Q: The target is RNA polymerase subunit sigma-24 from Cytophagaceae.

Target sequence: MARLTSRNAHDDLLLWTQFLEGSVTAWGTLLDAHYHILFNYGLRFGIDRERSHDCVHDLFLDLWDGRQRLNATLDNVSFYLLRAFRNKLIREKQHERTHQELNEITTEHLQETPAEDWLISEETIRYNGLRLKGLLTTLPARQQEAIYLKFYANLSNKQVAELMHLQQQSVANLLHTALQRLRSLWGISSGLALWAIALRWWLS

Starting minibinder sequence: GKSLEEQMAENIDLMFEFQRYPEVAEIVKEDLGESADEIDDILEKENPDPKEYEKAVRKGMRKFNKHLPEMLKVMKELNQ

The predicted pose of the binder on its target:
């Protein structure tokens, strides 16, 4: 099974332990190692680039400030970080709605094209990214989130369901609907990619 | 005749049906797992070759279709 953020889980656990013991170097290494997967997840969740960047750094500042209260024994550091990050994204999304309401008067005169796609990091676009970049942005946010968590963050079906607060069958339904939506938008080469994605999902 | 796109769509729909029955996946786990790994390896290259990718996916589809009668039989038996 291929992973977009190939990392030895043992190395993450070692860094986590060192971080809790006060190592600024380990804390910085964890941030660097997880930055792109978290940042791009924010984009798929629906937060703009600047806010996603700020949320990643805010998360790691919060982790540092609260490190004495954190559990030293984690099964999966990446899953913990994604879960904590999702909680921040929910709060930021609420603030974004407030800011959008304040800016409604000016939106009639703004024609903004998104500057970048959610597949910005070279590391995060290799897995299943051959022809999917741009097209995934056409999906509803919940479908984009499910695909990202499953195939780019490399979470198990159970982990995706837990993080999104869904039953596993609901995750399967979201993924199925997303893949069918993409099929209706693509030609033959895109269908090959969708088949490969579905196969990996089924067997994982 | 059945187009490649129709065949891919039917396979995808079947995979979503089959995920409800872990016994079905066990039939093909090694054979199709090798296909999934081969496809992933191609995508991890710095400059993936589209023709190599297409060839690997079509090979996986042939394996899927080869196993399909047995997978359907097992699924039908589990529904009884």
């Amino acid at each position: 099974m291929a992973r977009l953020t190939s990392r030895n889980a043992h190395d993450d656990l070692l860094l986590w332990t060192q971080f809790l013991e006060g190592s600024v170097t380990a804390w910085g290494t964890l941030l660097d190692a997880h930055y792109h997967i978290l940042f791009n997840y924010g984009l798929r969740f629906g937060i703009d680039r600047e806010r996603s960047h700020d949320c990643v750094h805010d998360l790691f500042l919060d982790l540092w400030d609260g490190r004495q209260r954190l559990n030293a024994t984690l099964d999966n550091v990446s899953f913990y970080l994604l879960r904590a990050f999702r909680n921040k994204l929910i709060r930021e999304k609420q603030h974004e709605r407030t800011h959008q309401e304040l800016n409604e008067i000016t939106t009639e005169h703004l024609q903004e094209t998104p500057a970048e796609d959610w597949l910005i990091s070279e590391e995060t676009i290799r897995y299943n990214g051959l022809r999917l970049k741009g097209l995934l942005t056409t999906l509803p946010a919940r479908q984009q989130e499910a695909i990202y968590l499953k195939f780019y963050a490399n979470l198990s079906n159970k982990q995706v369901a837990e993080l999104m607060h869904l039953q596993q069958q609901s995750v399967a339904n979201l993924l199925h609907t997303a893949l069918q939506r993409l099929r209706s938008l693509w030609g033959i080469s895109s269908g090959l990619a969708l088949w490969a994605i579905a196969l990996r999902w089924w067997l994982s | 005749g059945k187009s490649l796109e129709e065949q891919m769509a039917e396979n995808i729909d079947l995979m979503f049906e089959f995920q409800r029955y872990p016994e079905v996946a066990e039939i093909v786990k090694e054979d199709l797992g090798e296909s999934a790994d081969e496809i992933d390896d191609i995508l991890e290259k710095e400059n993936p070759d589209p023709k190599e990718y297409e060839k690997a996916v079509r090979k996986g589809m042939r394996k899927f279709n080869k196993h399909l009668p047995e997978m359907l039989k097992v699924m039908k038996e589990l529904n009884q």

A: Every structure and effect described here comes from a model's prediction of the interface, not from measurement.

Q: What happens when the binder takes E to W at position 5, M to W at 15, V to N at 24 and F to V at 64?

A: This mutant is predicted to diminish binding sharply and has no reliable pose. Originally, E5 lies against the target's I188, V24 grazes its W202, and M15 and F64 both meet its W195 and W202. Reshaping that hydrophobic contact may be costly, but no single replacement can be blamed.

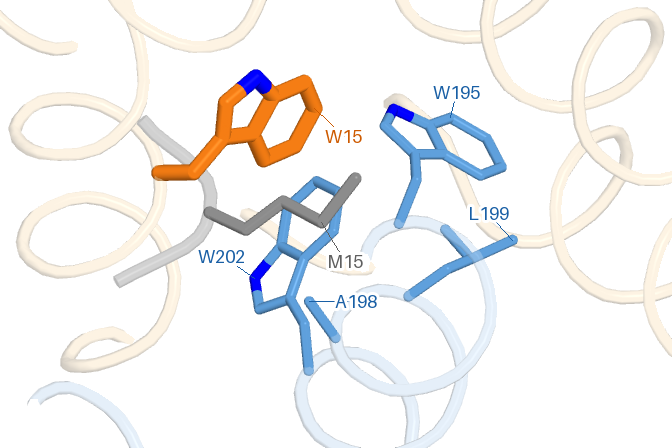
M to W at position 15, overlaid on the earlier pose near target W195 and W202, with the old side chain gray, the new orange and target residues blue. These views use one predicted model apiece and draw its polar contacts as dashes; only those that persist from model to model count as bonds in the text.

Q: What about F to L at position 16 with D to L at 40?

A: A weaker binder is expected, and its placement is uncertain. In the starting design, F16 rests on the target's L175, H176, L179 and W201, while D40 forms a salt bridge with its R200. Leucine offers less surface than the ring and cannot replace the charge, so either loss could matter.

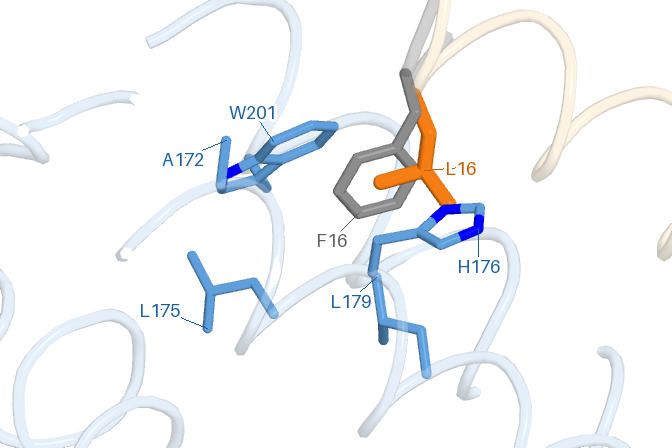
F to L at position 16, with target L175, H176, L179 and W201.

Q: And M to P at position 15 alone?

A: It is predicted to be severely damaging. M15, in the binder's first helix, nestles among the target's W195, A198, L199 and W202. Proline probably both removes that packing and distorts the helix, and no dependable pose remains.

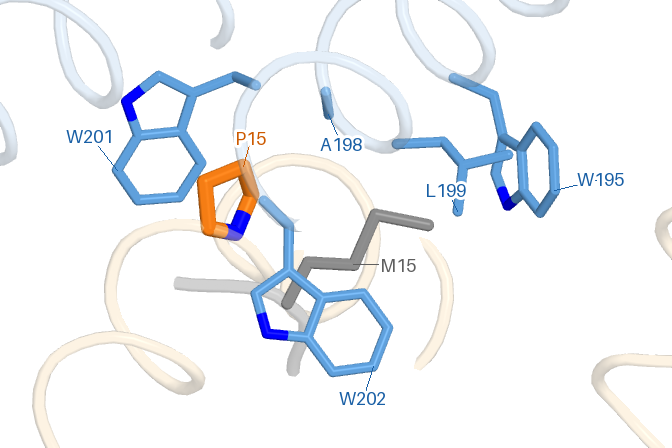
P replacing M at position 15, overlaid on the earlier pose by target W195, A198, L199 and W202.

Q: How does G to K at position 60 fare?

A: It is predicted to be tolerated. Glycine in the third helix hardly reaches the target's W195, whereas lysine lies along W195 and L199. The binder's N11 loses its hold on W195, however, so gains and losses may cancel.

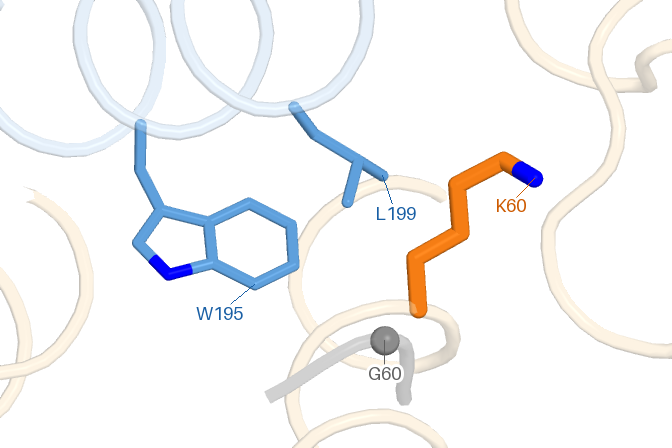
G to K at position 60, with target W195 and L199.

Q: What of D to E at position 37 with L to E at 43?

A: Predicted binding is about the same. Position 37 gives up its salt bridge to the target's R200, and position 43 trades packing on N128 for faint contact with R126 and A196. Neither original contact seems essential.

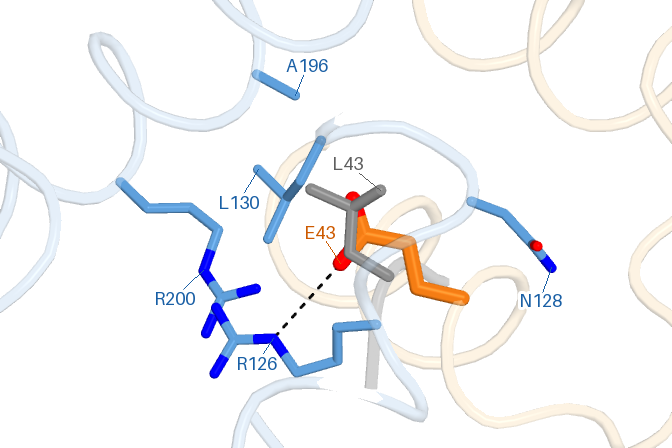
L to E at position 43, with target R126, N128 and A196.

Q: Suppose we combine N to V at position 11, F to Y at 16, I to S at 39 and E to D at 54?

A: The mutant underperforms badly in silico, with no trustworthy pose. Valine cannot make N11's hydrogen bond to the target's W195, and tyrosine adds a hydroxyl near L175 and L179. The shorter residues at 39 and 54 may lose packing on the target's A196 and L192. These effects cannot be separated.

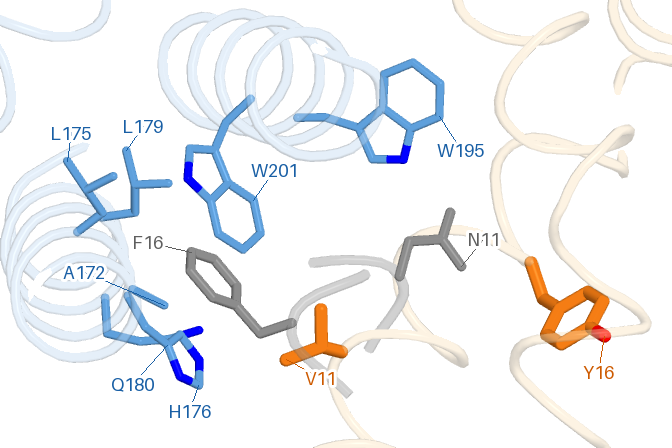
F to Y at position 16 and N to V at 11, overlaid on the earlier pose near target L175, L179 and W195.

Q: And D to W at position 37 with F to M at 64?

A: Together they are predicted to diminish binding, leaving the pose unresolved. D37's salt bridge to the target's R200 looked dispensable earlier, so suspicion falls on tryptophan's bulk or on losing F64's ring against the target's W195 and W202.

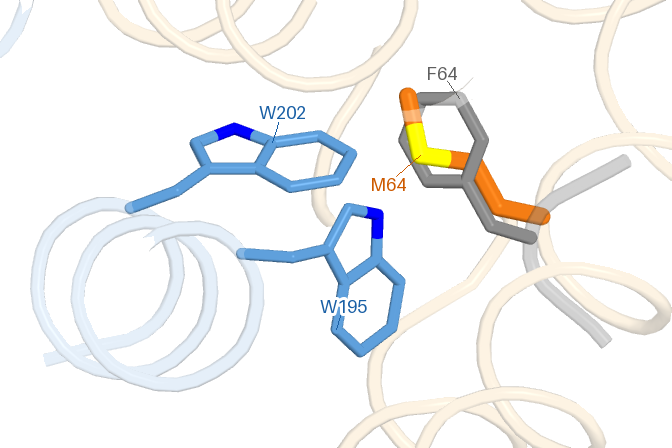
F to M at position 64, with target W195 and W202.

Q: What follows from A to L at position 25 and Y to L at 53?

A: The pair is predicted to boost binding and becomes the best design so far. In the second helix, L25 keeps alanine's contact with the target's W202 and adds L203. In the third, Y53 only skims the target's L192, A193 and A196, whereas L53 settles on W186 and I188. Better hydrophobic fit at either site could explain the gain.

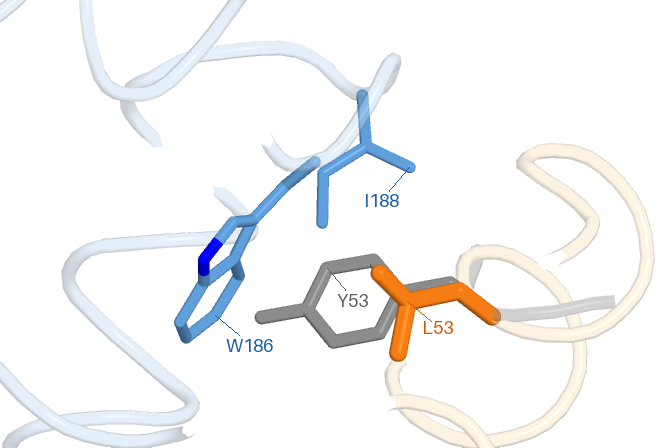
Y to L at position 53, with target W186 and I188 and the old binder overlaid on the new pose.

Q: On that design, what about M to E at positions 15 and 71?

A: A much weaker binder is expected, with no credible pose. Both methionines contact the target's W202 in the starting complex, and glutamates would put charge against that hydrophobic surface, a likely penalty.

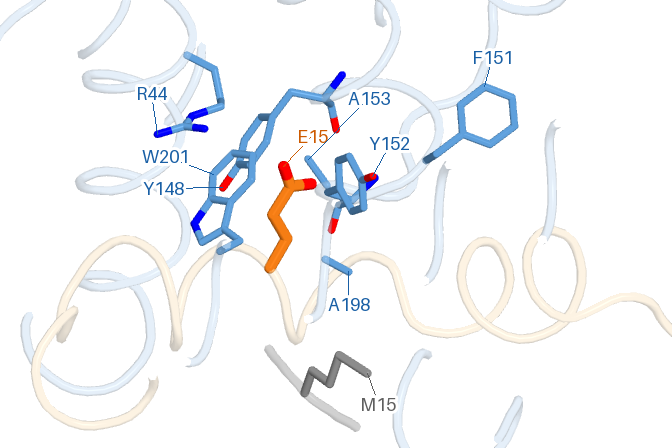
M to E at position 15, overlaid on the earlier pose near target Y152, A198 and W201.

Q: What does F to L at position 16 do by itself?

A: It probably underperforms in silico, though this is uncertain. In the best design so far, F16 meets the target's Y148, Y152 and W201. Leucine retains only W201 and the binder shifts, suggesting that the ring helps support this pose.

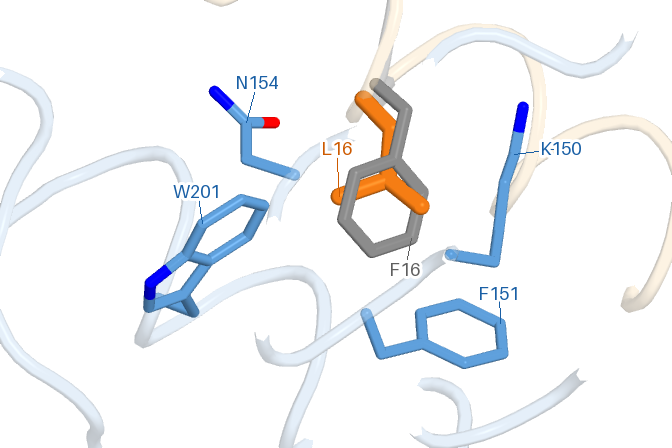
F to L at position 16, with target F151 and W201 and the old binder overlaid on the new pose.

Q: And N to Q at position 11 with Q to R at 19?

A: These replacements are predicted to be tolerated, without gain. Q11 hydrogen-bonds to the target's W195, where N11 simply packs. R19 exchanges hydrogen bonds to the target's H36 and N40 for ones to the backbone of W201 and W202, but nears the positive K150, which may offset any benefit.

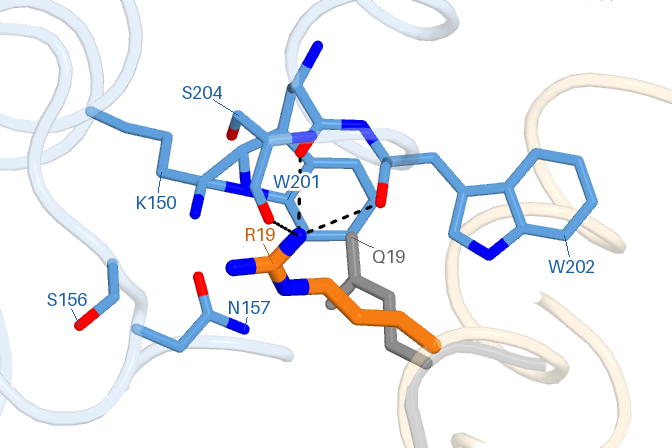
Q to R at position 19, with target K150, W201 and W202 and the old binder overlaid on the new pose.

Q: How about E to K at position 17?

A: It is predicted to be damaging. E17 just brushes the target's N8, and lysine finds no stable partner. The pose moves, but these contacts do not explain the decline.

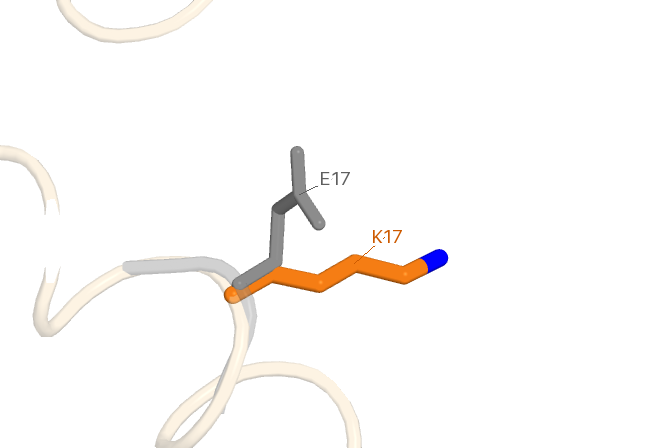
E to K at position 17, with the old binder overlaid on the new pose and no target residue close enough to draw.

Q: And N to V at position 11 alone?

A: Binding is predicted to diminish. Both residues lie against the target's W195, so the contacts show no clear cause. Since glutamine was tolerated, a polar amide may suit this site, or branched valine may suit the helix poorly.

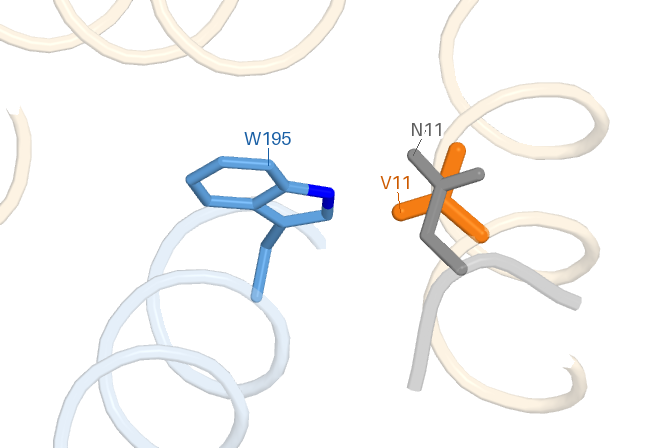
N to V at position 11, with target W195.

Q: What comes of M to A at position 8, F to L at 16, E to K at 17 and Q to R at 19?

A: This mutant outperforms by a wide margin in silico and is now the best design so far. Where M8 touches the target's G191, L192 and W195, A8 keeps only G191. L16 rests on the target's Y152, R19 on its H36, and K17 has no lasting contact. The binder shifts, bringing its L4 onto L192 and its R20 into hydrogen bonds with the target's S6.

The smaller residue at 8 may permit this repositioning, but it is never tested alone. Notably, L16 and K17 each looked unfavorable separately, so their effects appear to depend on context.

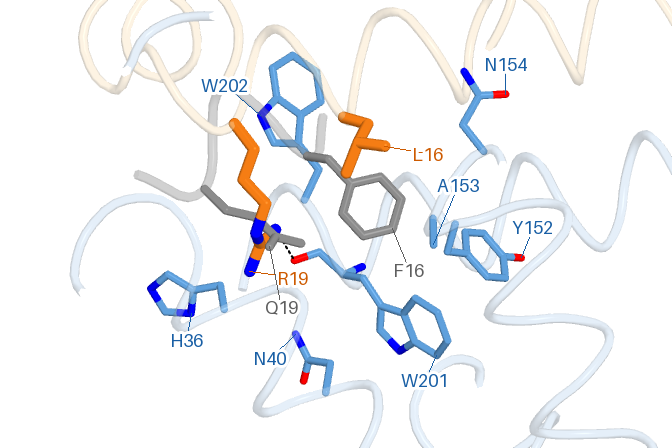
Q to R at position 19 and F to L at 16, with target H36, N40, Y152 and W201.

Q: From there, what about L to R at position 25 and G to P at 33?

A: They are predicted to be highly damaging, and no convincing pose emerges. Arginine puts a charge where L25 meets the target's W202 and L203. Proline replaces a glycine at the edge of L203 and may disrupt the second helix. Either could be responsible.

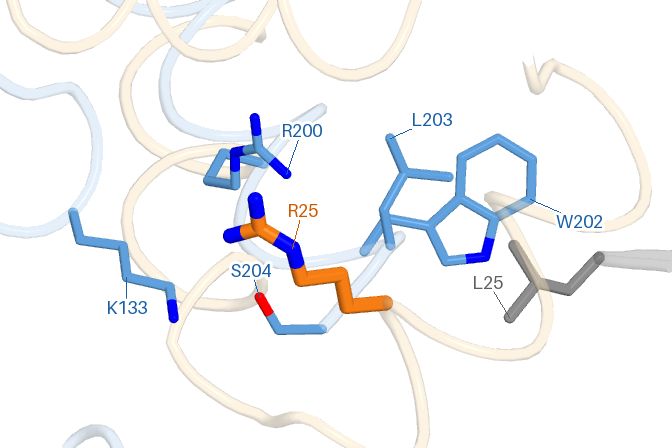
L to R at position 25, overlaid on the earlier pose near target W202 and L203.

Q: And L to M at position 32?

A: It is predicted to be advantageous and is kept. Leucine contacts the target's L199 and L203, while the more flexible methionine reaches W195 and L199, perhaps fitting better. The binder's N11 also gains a hydrogen bond to W195, and its R20 moves from the target's S6 to R7 and A9.

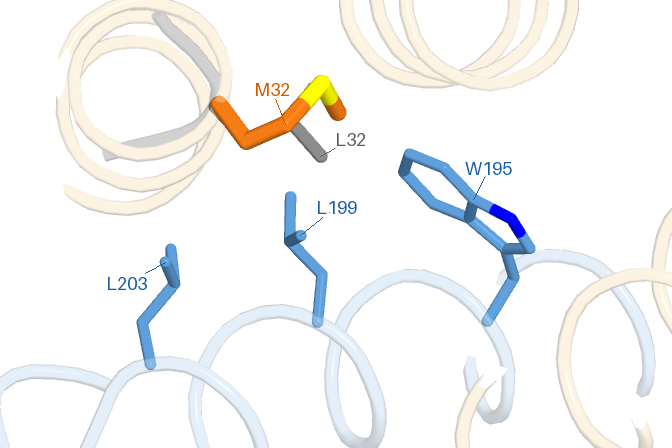
L to M at position 32, with target W195, L199 and L203 and the old binder overlaid on the new pose.

Q: Which design is best overall?

A: That mutant, which is expected to be a far stronger binder than the start. It carries A8, L16, K17, R19, L25, M32 and L53.

Final sequence: GKSLEEQAAENIDLMLKFRRYPEVLEIVKEDMGESADEIDDILEKENPDPKELEKAVRKGMRKFNKHLPEMLKVMKELNQ

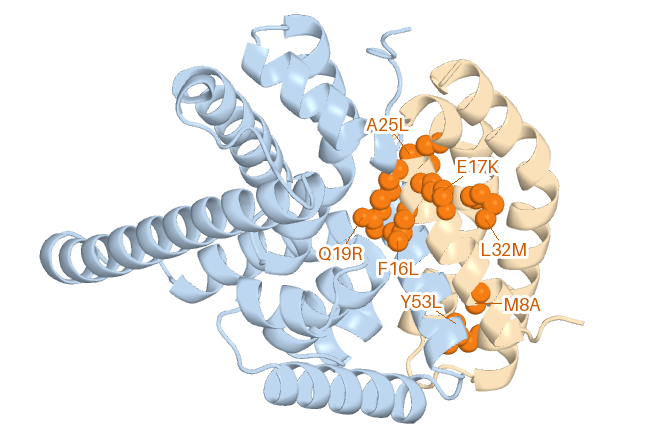
The final complex, with the target pale blue, the binder pale orange and side chains that differ from the start as orange spheres.

Q: What does this target want from a binder?

A: The predictions favor hydrophobic coverage of the target's W195, A198, L199, W202 and L203, supplied by the binder's I12, M15, L25, M32 and F64, with L53 on the neighboring W186 and I188. They also favor an amide at binder position 11 beside W195 and, as a set, A8, L16, K17 and R19.

Polar contacts border this core in the final model. The binder's D37, D40, D41 and E44 pair with the target's R131, the first two also with R200, while binder R20, Y21 and E23 engage the stretch around R7. Their individual worth is largely untested.

The predictions argue against proline at 15 and valine at 11. Less directly, since these came in combinations, they discourage charge at 15, 25 or 71, proline at 33 and losing the ring at 64.